The target is a DUF982 domain-containing protein from Hyphomicrobiales; the sequence used here may represent a single domain of it. The binding site for the antibody Fv lies mainly on a charged loop near the N terminus and a neighboring strand that leads into a hydrophobic patch.

Target sequence: MTGLSRFERPVVVQVGRHSSERIVFEVNDAATILLRDLHRQTEKRKVAMDACLRVLRGEAHPPATRRAFVAAALEAKILRSD

Starting design: VH: QLQLQESGPGLVKPSETLTLTCTVSGGSILSRGDRSVWIRQPPGKGLEWIGHIDYTGSTDYNPSLKSRVTVSVDTSKNQFSLKLNSVAATDTALYYCARQYTISGTTFIGIWGQGTLVTVSS VL: QSALTQPASVSGSPGQSITISCTGTSSDVGGKNYVSWYQQHPGKAPELMIYKTNVTVSGVSDRFSGSKSGNTASLTISGLQAEDEADYYCSSADSRYKVVFGGGTKLTVL

Here is the predicted structure of the unmutated complex.
């Protein structure tokens, strides 16, 4: 089954009230995490969300979006492996 | 987006050498911690891991195939290849190239090509 | 290295829970070793469902869960749906990162 745009290397984050580990391969799933699990409205979150949406519209490439997502996840202290 | 595409002959005669190439697009073929891998699946049967090559060029192979198999990489073309010598009917299978990851102490196959069928027949 | 042992087939009705086993040894499944699970629909490439024994891939339904006891890993699918009908493979790897798959399990949804 063909997924949406995929990261070259997945990102591992820990989210939710039970600190559940997630392995993220796809830009759509990264966007969902930014929306639902990063509650502070920071510049890095905004940049990451905008980058994800541009990839999902076919307007950008996953590598820059991956870097933006990693930066937002690190700021939110949820990043476990990149 | 990262994509892997197998290419090569669909038909190979017994005792000859099977050569397949995997073209990687939308990403780099060699990254630290990742491996380029070949996996096959005979018709109606299960998955068999063949072997891999890492970013340093180091290889390891399935012991049952080791004497006949070579995996190599051409970074200038962003491709890696499988060579399987002395094929027989039992080498008939759907061949996948894929990307193998080791993350958080676990090793798994995260991204798969679509597969290419190779038939060994006279 | 021998393939991991899985049942050849499992069946269930919509809404039921089913479990697929994957048995190896202390050197591939047991102890601190990790198991991954793949789903393969007919005519498609396998897809990773669970890695690290019990971590579900983001985007995969919560109905899928993994666990391990001794030398046996288990994939549990709750609330079985028609779309779950597929082949399922487990895998593990050794210290030189050589991967071994289980023999595969065909899940039929009645």
């Amino acid at each position: 089954m063909t997924g949406l745009s995929r990261f070259e290397r997945p990102v591992v984050v820990q989210v939710g009230r039970h600190s559940s580990e997630r392995i993220v391969f796809e830009v759509n799933d990264a966007a969902t995490i930014l929306l639902r699990d990063l509650h502070r409205q920071t510049e890095k979150r905004k940049v990451a969300m905008d980058a994800c949406l541009r990839v999902l519209r076919g307007e950008a490439h996953p590598p820059a979006t991956r870097r933006a997502f990693v930066a937002a996840a690190l700021e939110a202290k949820i990043l476990r492996s990149d | 987006q990262l994509q892997l595409q197998e290419s090569g002959p669909g038909l190979v005669k017994p005792s000859e050498t099977l050569t397949l190439t995997c073209t990687v697009s939308g990403g780099s073929i060699l990254s630290r911690g990742d491996r380029s891998v070949w996996i096959r699946q005979p018709p109606g049967k299960g998955l068999e891991w063949i072997g891999h090559i890492d970013y340093t060029g180091s290889t390891d192979y399935n012991p049952s195939l080791k004497s006949r198999v070579t995996v190599s990489v051409d970074t200038s073309k962003n491709q890696f290849s499988l060579k399987l010598n002395s094929v027989a009917a039992t080498d008939t299978a759907l061949y996948y190239c894929a990307r193998q990851y080791t993350i958080s102490g676990t090793t798994f196959i995260g991204i798969w090509g679509q597969g290419t069928l190779v038939t060994v027949s006279s | 290295q021998s393939a991991l042992t899985q049942p050849a087939s499992v069946s269930g009705s919509p809404g039921q829970s089913i479990t697929i086993s994957c048995t190896g040894t202390s050197s591939d499944v047991g102890g601190k070793n990790y198991v991954s699970w793949y789903q393969q629909h007919p005519g498609k490439a396998p897809e990773l469902m669970i890695y690290k024994t019990n971590v579900t891939v983001s985007g995969v339904s919560d109905r899928f869960s993994g666990s391990k006891s001794g030398n046996t890993a288990s994939l549990t699918i709750s609330g079985l749906q028609a779309e779950d009908e597929a082949d399922y493979y487990c895998s593990s790897a050794d210290s030189r990162y050589k991967v071994v798959f289980g023999g595969g399990t065909k899940l039929t949804v009645l």

Residues are numbered sequentially along each chain, without an antibody numbering scheme, and binder residues are marked VH or VL. In the starting design, VH engages target E8, R9 and P10 in the loop, VL lies along target E21 to V24 in the strand, and both chains reach target I23 and F25. All structures and mutational effects described here come from computation, and none has been measured experimentally.

## Variant VL Y97H

VL Y97H leaves predicted binding unchanged from the starting design. Neither tyrosine nor histidine at this CDR-L3 position keeps a consistent contact with the target, which probably explains why the type of ring matters little. Tyrosine is retained.

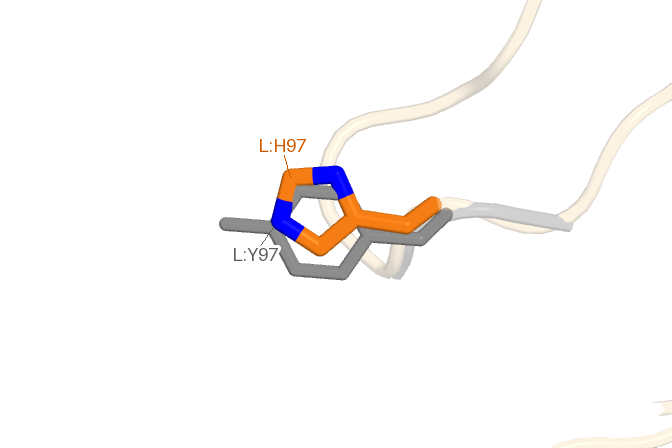
VL Y97H is shown with the old side chain in gray and the new one in orange; target residues, blue in the close-ups, are too distant to appear here. Dashes in these pictures mark polar contacts in a single prediction; a bond that most other predictions lack is treated as absent in the text.

## Variant VL K52N

VL K52N is predicted to impair binding and is not kept. The CDR-L2 lysine forms a salt bridge with target E21, which the shorter, neutral asparagine cannot reproduce. Loss of this charge pair is a plausible cause, although the variant cannot be placed on the target reliably enough to examine its contacts.

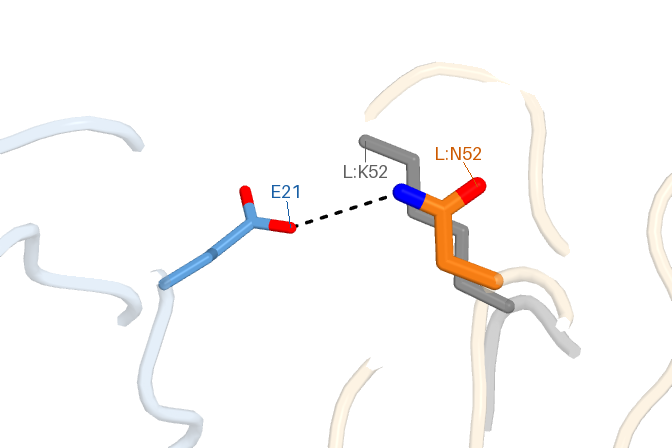
VL K52N is shown with target E21.

## Variant VH S28H

VH S28H scores about level with the starting design, and serine stays. This CDR-H1 residue hydrogen bonds to target E8 through its own backbone both before and after the mutation, so the side chain appears to contribute little.

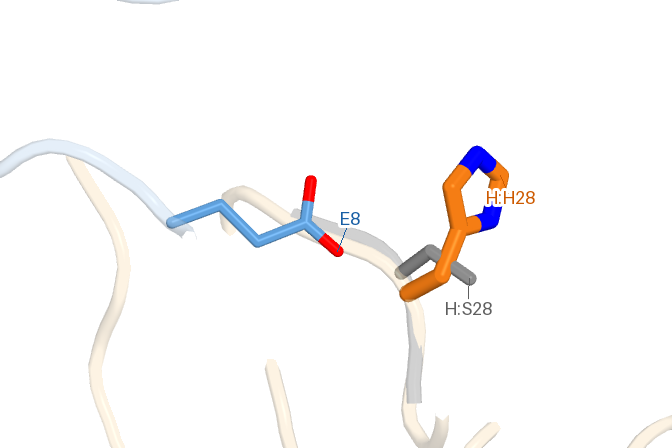
VH S28H is shown beside target E8.

## Variant VH S58N

VH S58N is computed to be neutral and is not adopted. The position lies in CDR-H2, where neither of these small polar residues engages the target in a sustained way.

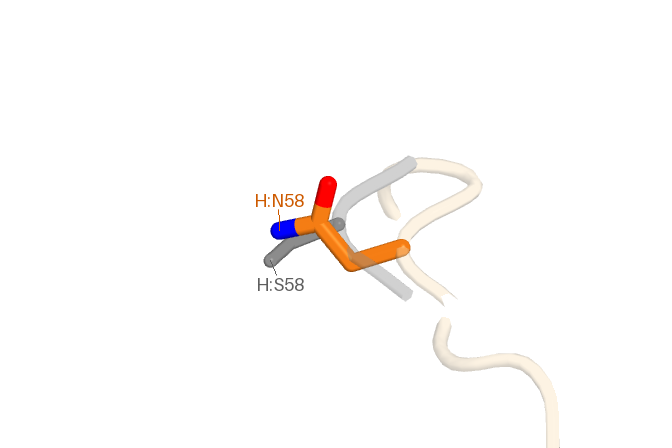
VH S58N is shown with no target residue near enough to draw.

## Variant VH G110D

VH G110D is predicted to destabilize the complex severely. The CDR-H3 glycine only grazes target R6 and F25, and the aspartate variant has no dependable modelled arrangement. Glycine may be valuable here for its small size: aspartate could crowd the interface, bury a charge near the phenylalanine ring or distort the CDR loop. Glycine is retained.

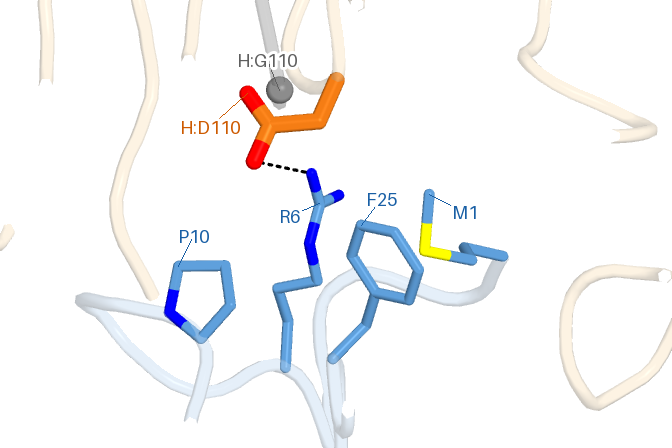
VH G110D is shown with target M1, R6, P10 and F25.

## Variant VH S31N

With VH S31N, predicted binding is essentially unchanged. The asparagine amide takes over the hydrogen bond from this CDR-H1 position to target E8, suggesting that either small donor will serve. VH Y101 loses its contact with target F25 at no evident net cost. The mutation is not carried forward.

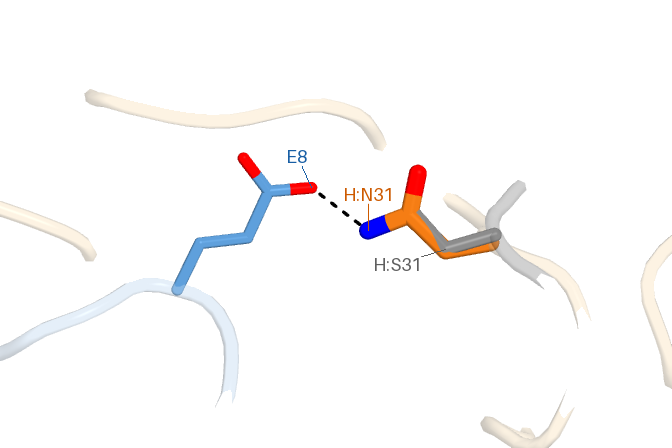
VH S31N is shown next to target E8.

## Variant VL V55N

VL V55N has no appreciable effect on predicted binding, so valine stays. The CDR-L2 valine rests against target E21, whereas asparagine only brushes target S20 and E21. Elsewhere, VH T102 gains a backbone hydrogen bond to target R9 and VH I103 reaches target V12 and S81, while VL L48 parts from target F25. These gains and losses may offset one another.

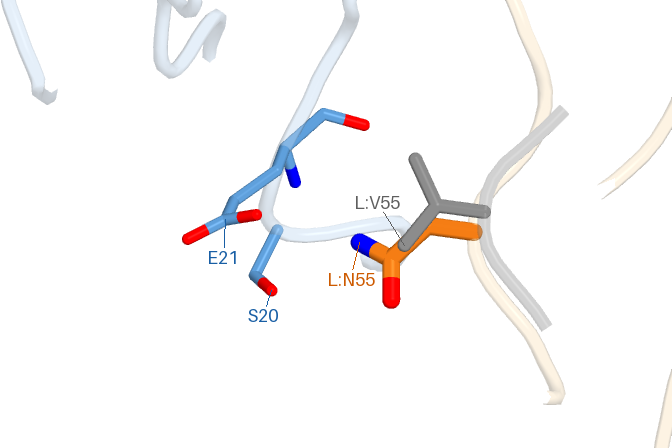
VL V55N is shown with target S20 and E21.

## Variant VH S104N

VH S104N is predicted to improve binding, and this variant becomes the best design so far. Serine at this CDR-H3 position lies at the edge of contact with target E21, while the longer asparagine lightly touches target V12, R80 and S81. The hydrogen bond from VL Y51 to target E21 is lost. An amide may suit this partly polar edge of the site, but such faint contacts do not clearly explain the gain.

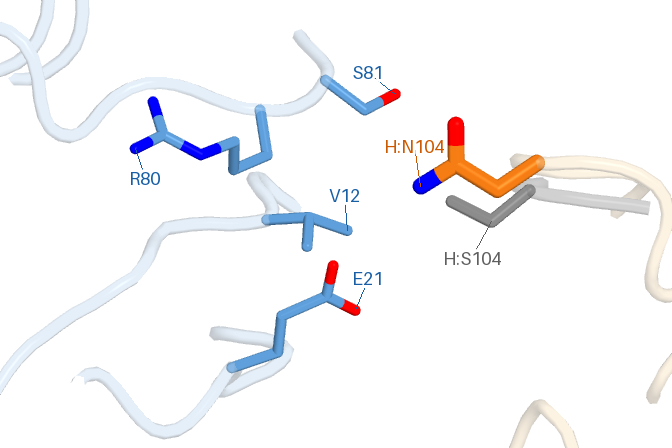
VH S104N is shown among target V12, E21, R80 and S81.

## Variant VH N104Q

VH N104Q scores about the same as the best design so far. Glutamine extends the amide by a methylene group and settles against target S81, replacing the looser contacts of asparagine. Either amide seems to be accommodated, and asparagine is kept.

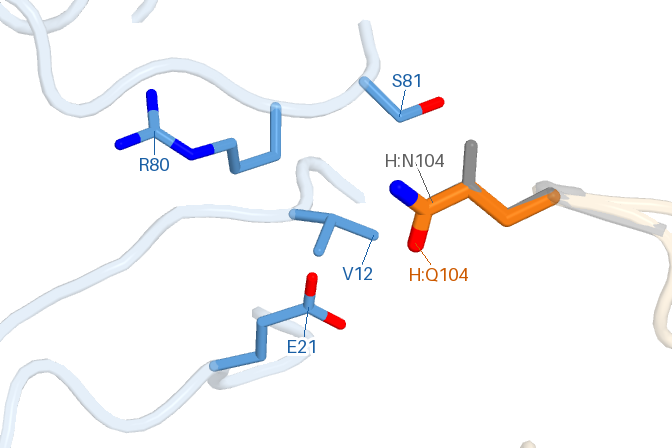
VH N104Q is shown with target V12, E21, R80 and S81.

## Variant VH I103T

VH I103T is computed to be unfavorable and is not kept. The CDR-H3 isoleucine lies against target R9 and P10, and threonine trades this packing for a hydrogen bond to target S81. VH N104 and VL Y51 also gain hydrogen bonds to target E21, and VH F108 gains contact with target F25 as VL L48 loses it. The new polar bonds, which must compete with water, apparently do not make up for the lost nonpolar contact with the proline ring and arginine stem.

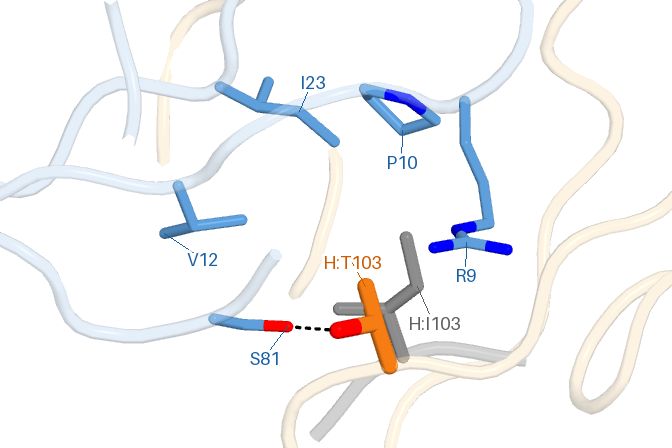
VH I103T is shown with target R9, P10, V12, I23 and S81.

## Variant VH R99W

Predicted binding is reduced by VH R99W. Arginine at the base of CDR-H3 forms a salt bridge with target E8, whereas tryptophan finds no lasting contact. The bulky, neutral ring presumably leaves the glutamate without its countercharge and offers nothing in exchange. Arginine is retained.

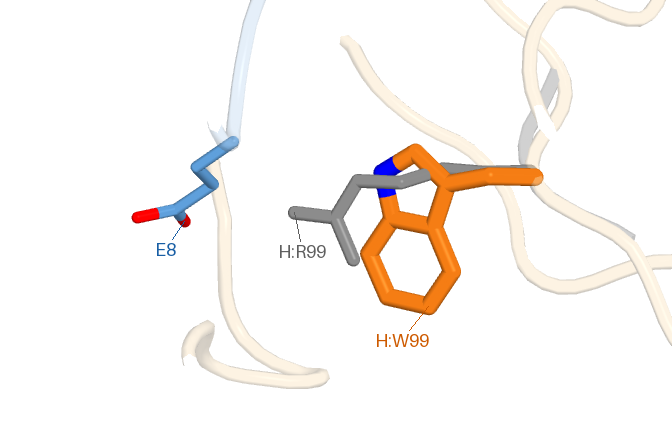
VH R99W is shown beside target E8.

## Variant VH Y101D

VH Y101D scores far below the best design so far and is discarded. The CDR-H3 tyrosine hydrogen bonds to the backbone of target E8 and lies against target R9, P10 and F25, spanning the loop and the hydrophobic patch. How the variant would sit on the target is uncertain. Aspartate probably lacks both the reach for that bond and the ring surface for packing, and it would bring a charge close to nonpolar residues.

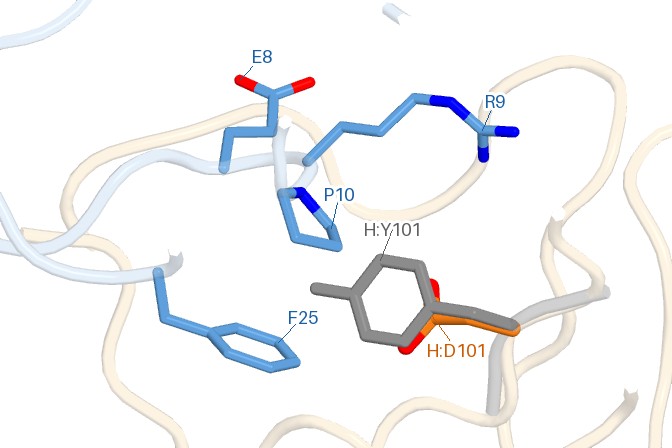
VH Y101D, superimposed on the pose of the earlier design, is shown with target E8, R9, P10 and F25.

## Variant VL V55Y

VL V55Y is predicted to destabilize the complex. In the best design so far, valine contacts target E21 and R22, while tyrosine shifts to target S20 and E21. Because asparagine is tolerated here, the penalty more likely reflects the bulk of the ring beside the strand than a strict need for valine. The mutation is not adopted.

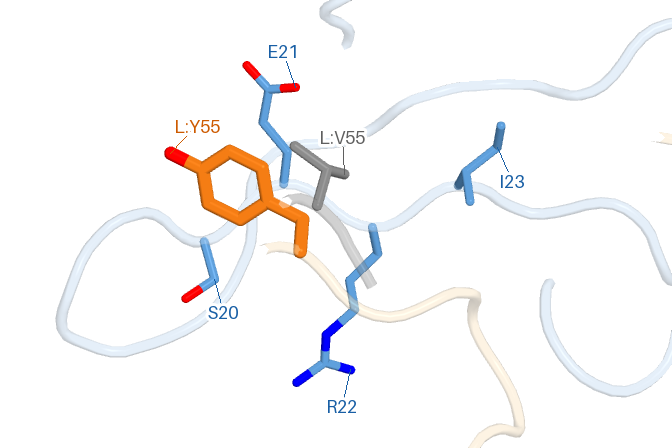
VL V55Y is shown along target S20, E21, R22 and I23.

## Variant VL V99I

VL V99I is computed to be neither favorable nor unfavorable. It adds a little nonpolar bulk at a CDR-L3 position that has no persistent target contact with either residue, and valine remains.

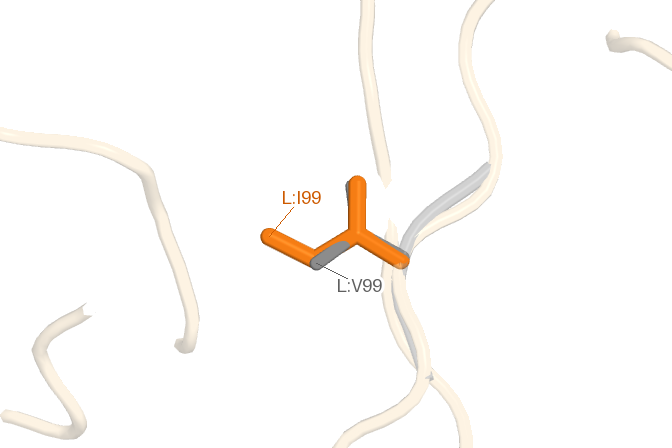
VL V99I is shown with no target residue in drawing range.

## Variant VH N104Y

VH N104Y scores below the best design so far, so asparagine stays. In place of the light contacts of asparagine, tyrosine hydrogen bonds to the backbone of target R80 and presses against target R80 and S81. Its neighbor VH I103, however, loses contact with target P10. The large ring may gain its contacts by displacing that neighbor, which would agree with the predicted cost of VH I103T.

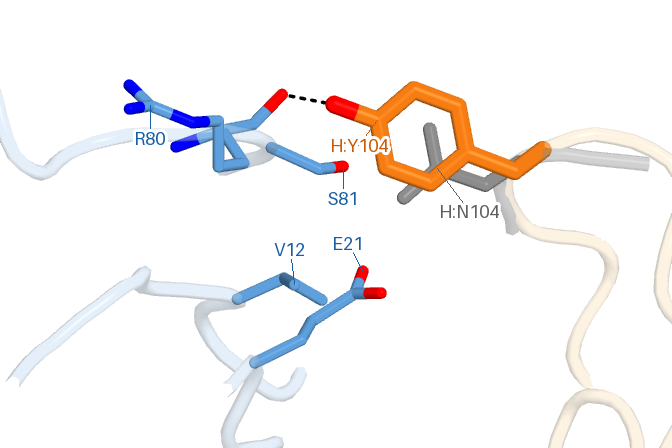
VH N104Y is shown with target V12, E21, R80 and S81.

## Variant VL T56L

VL T56L is predicted to stabilize the complex substantially and joins VH S104N in the best design so far. The CDR-L2 threonine only skims target E21, R22 and I23. Leucine packs against target R22, and its backbone forms a hydrogen bond with the backbone of target I23. The longer nonpolar side chain probably covers the aliphatic part of the arginine and helps seat CDR-L2 along the strand edge. The salt bridge between VL K52 and target E21 is lost, so that pair appears dispensable in this arrangement.

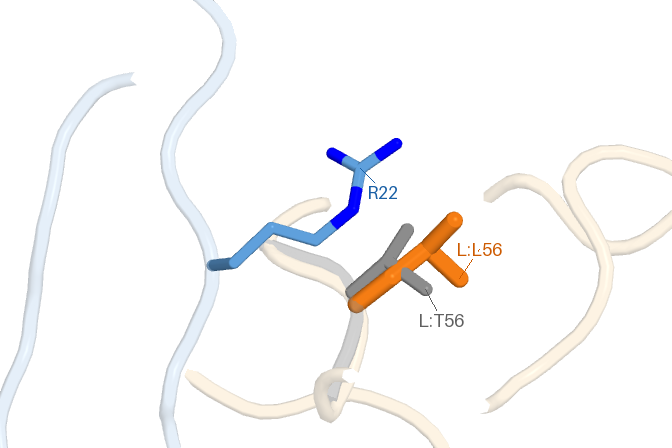
VL T56L is shown beside target R22.

## Variant VH R32N

VH R32N leaves predicted binding about where it is and is not carried forward. Both arginine and asparagine at this CDR-H1 position make only marginal contact with target R9. New hydrogen bonds from VH Q1 to the backbone of target L4 and from the backbone of VH G33 to target R9 bring no evident net benefit.

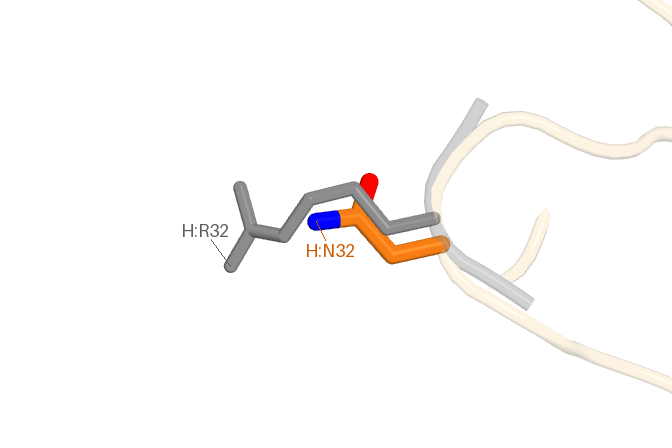
VH R32N is shown without target residues, none being close enough to draw.

## Final design and preferences of the site

The best design overall is VH S104N/VL T56L. It scores far above the starting design, and its interface is predicted with moderate confidence.

Final design: VH: QLQLQESGPGLVKPSETLTLTCTVSGGSILSRGDRSVWIRQPPGKGLEWIGHIDYTGSTDYNPSLKSRVTVSVDTSKNQFSLKLNSVAATDTALYYCARQYTINGTTFIGIWGQGTLVTVSS VL: QSALTQPASVSGSPGQSITISCTGTSSDVGGKNYVSWYQQHPGKAPELMIYKTNVLVSGVSDRFSGSKSGNTASLTISGLQAEDEADYYCSSADSRYKVVFGGGTKLTVL

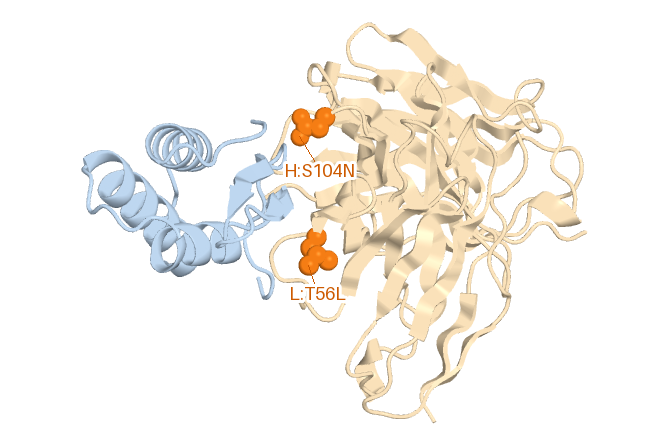
The final complex is shown with the target in pale blue, the binder in pale orange and the side chains that differ from the starting design as orange spheres.

At the target loop, the predictions favor a positive charge at VH 99 to pair with target E8, a hydrogen-bonding aromatic residue at VH 101, and a hydrophobic side chain at VH 103 against target R9 and P10. Serine or asparagine at VH 31 also bonds to target E8, and VH D34, which is not varied, pairs with target R9. A medium-sized amide is preferred at VH 104, and glycine is best left in place at VH 110.

Along the strand, the predictions favor leucine at VL 56 against target R22, backbone pairing of VL 56 and VL S58 with target I23, and a compact residue at VL 55. VH F108, VH I111, VL L48, VL Y51 and VL V57 cover the hydrophobic patch at target I23 and F25, although no variant tests them directly.

The predictions argue against aspartate at VH 101 or VH 110, large aromatic rings at VH 99, VH 104 or VL 55, and a small polar residue at VH 103. Asparagine at VL 52 is also disfavored, at least while the lysine there pairs with target E21. Overall, they favor additions that preserve the packing on the target loop over extra hydrogen bonds gained at its expense.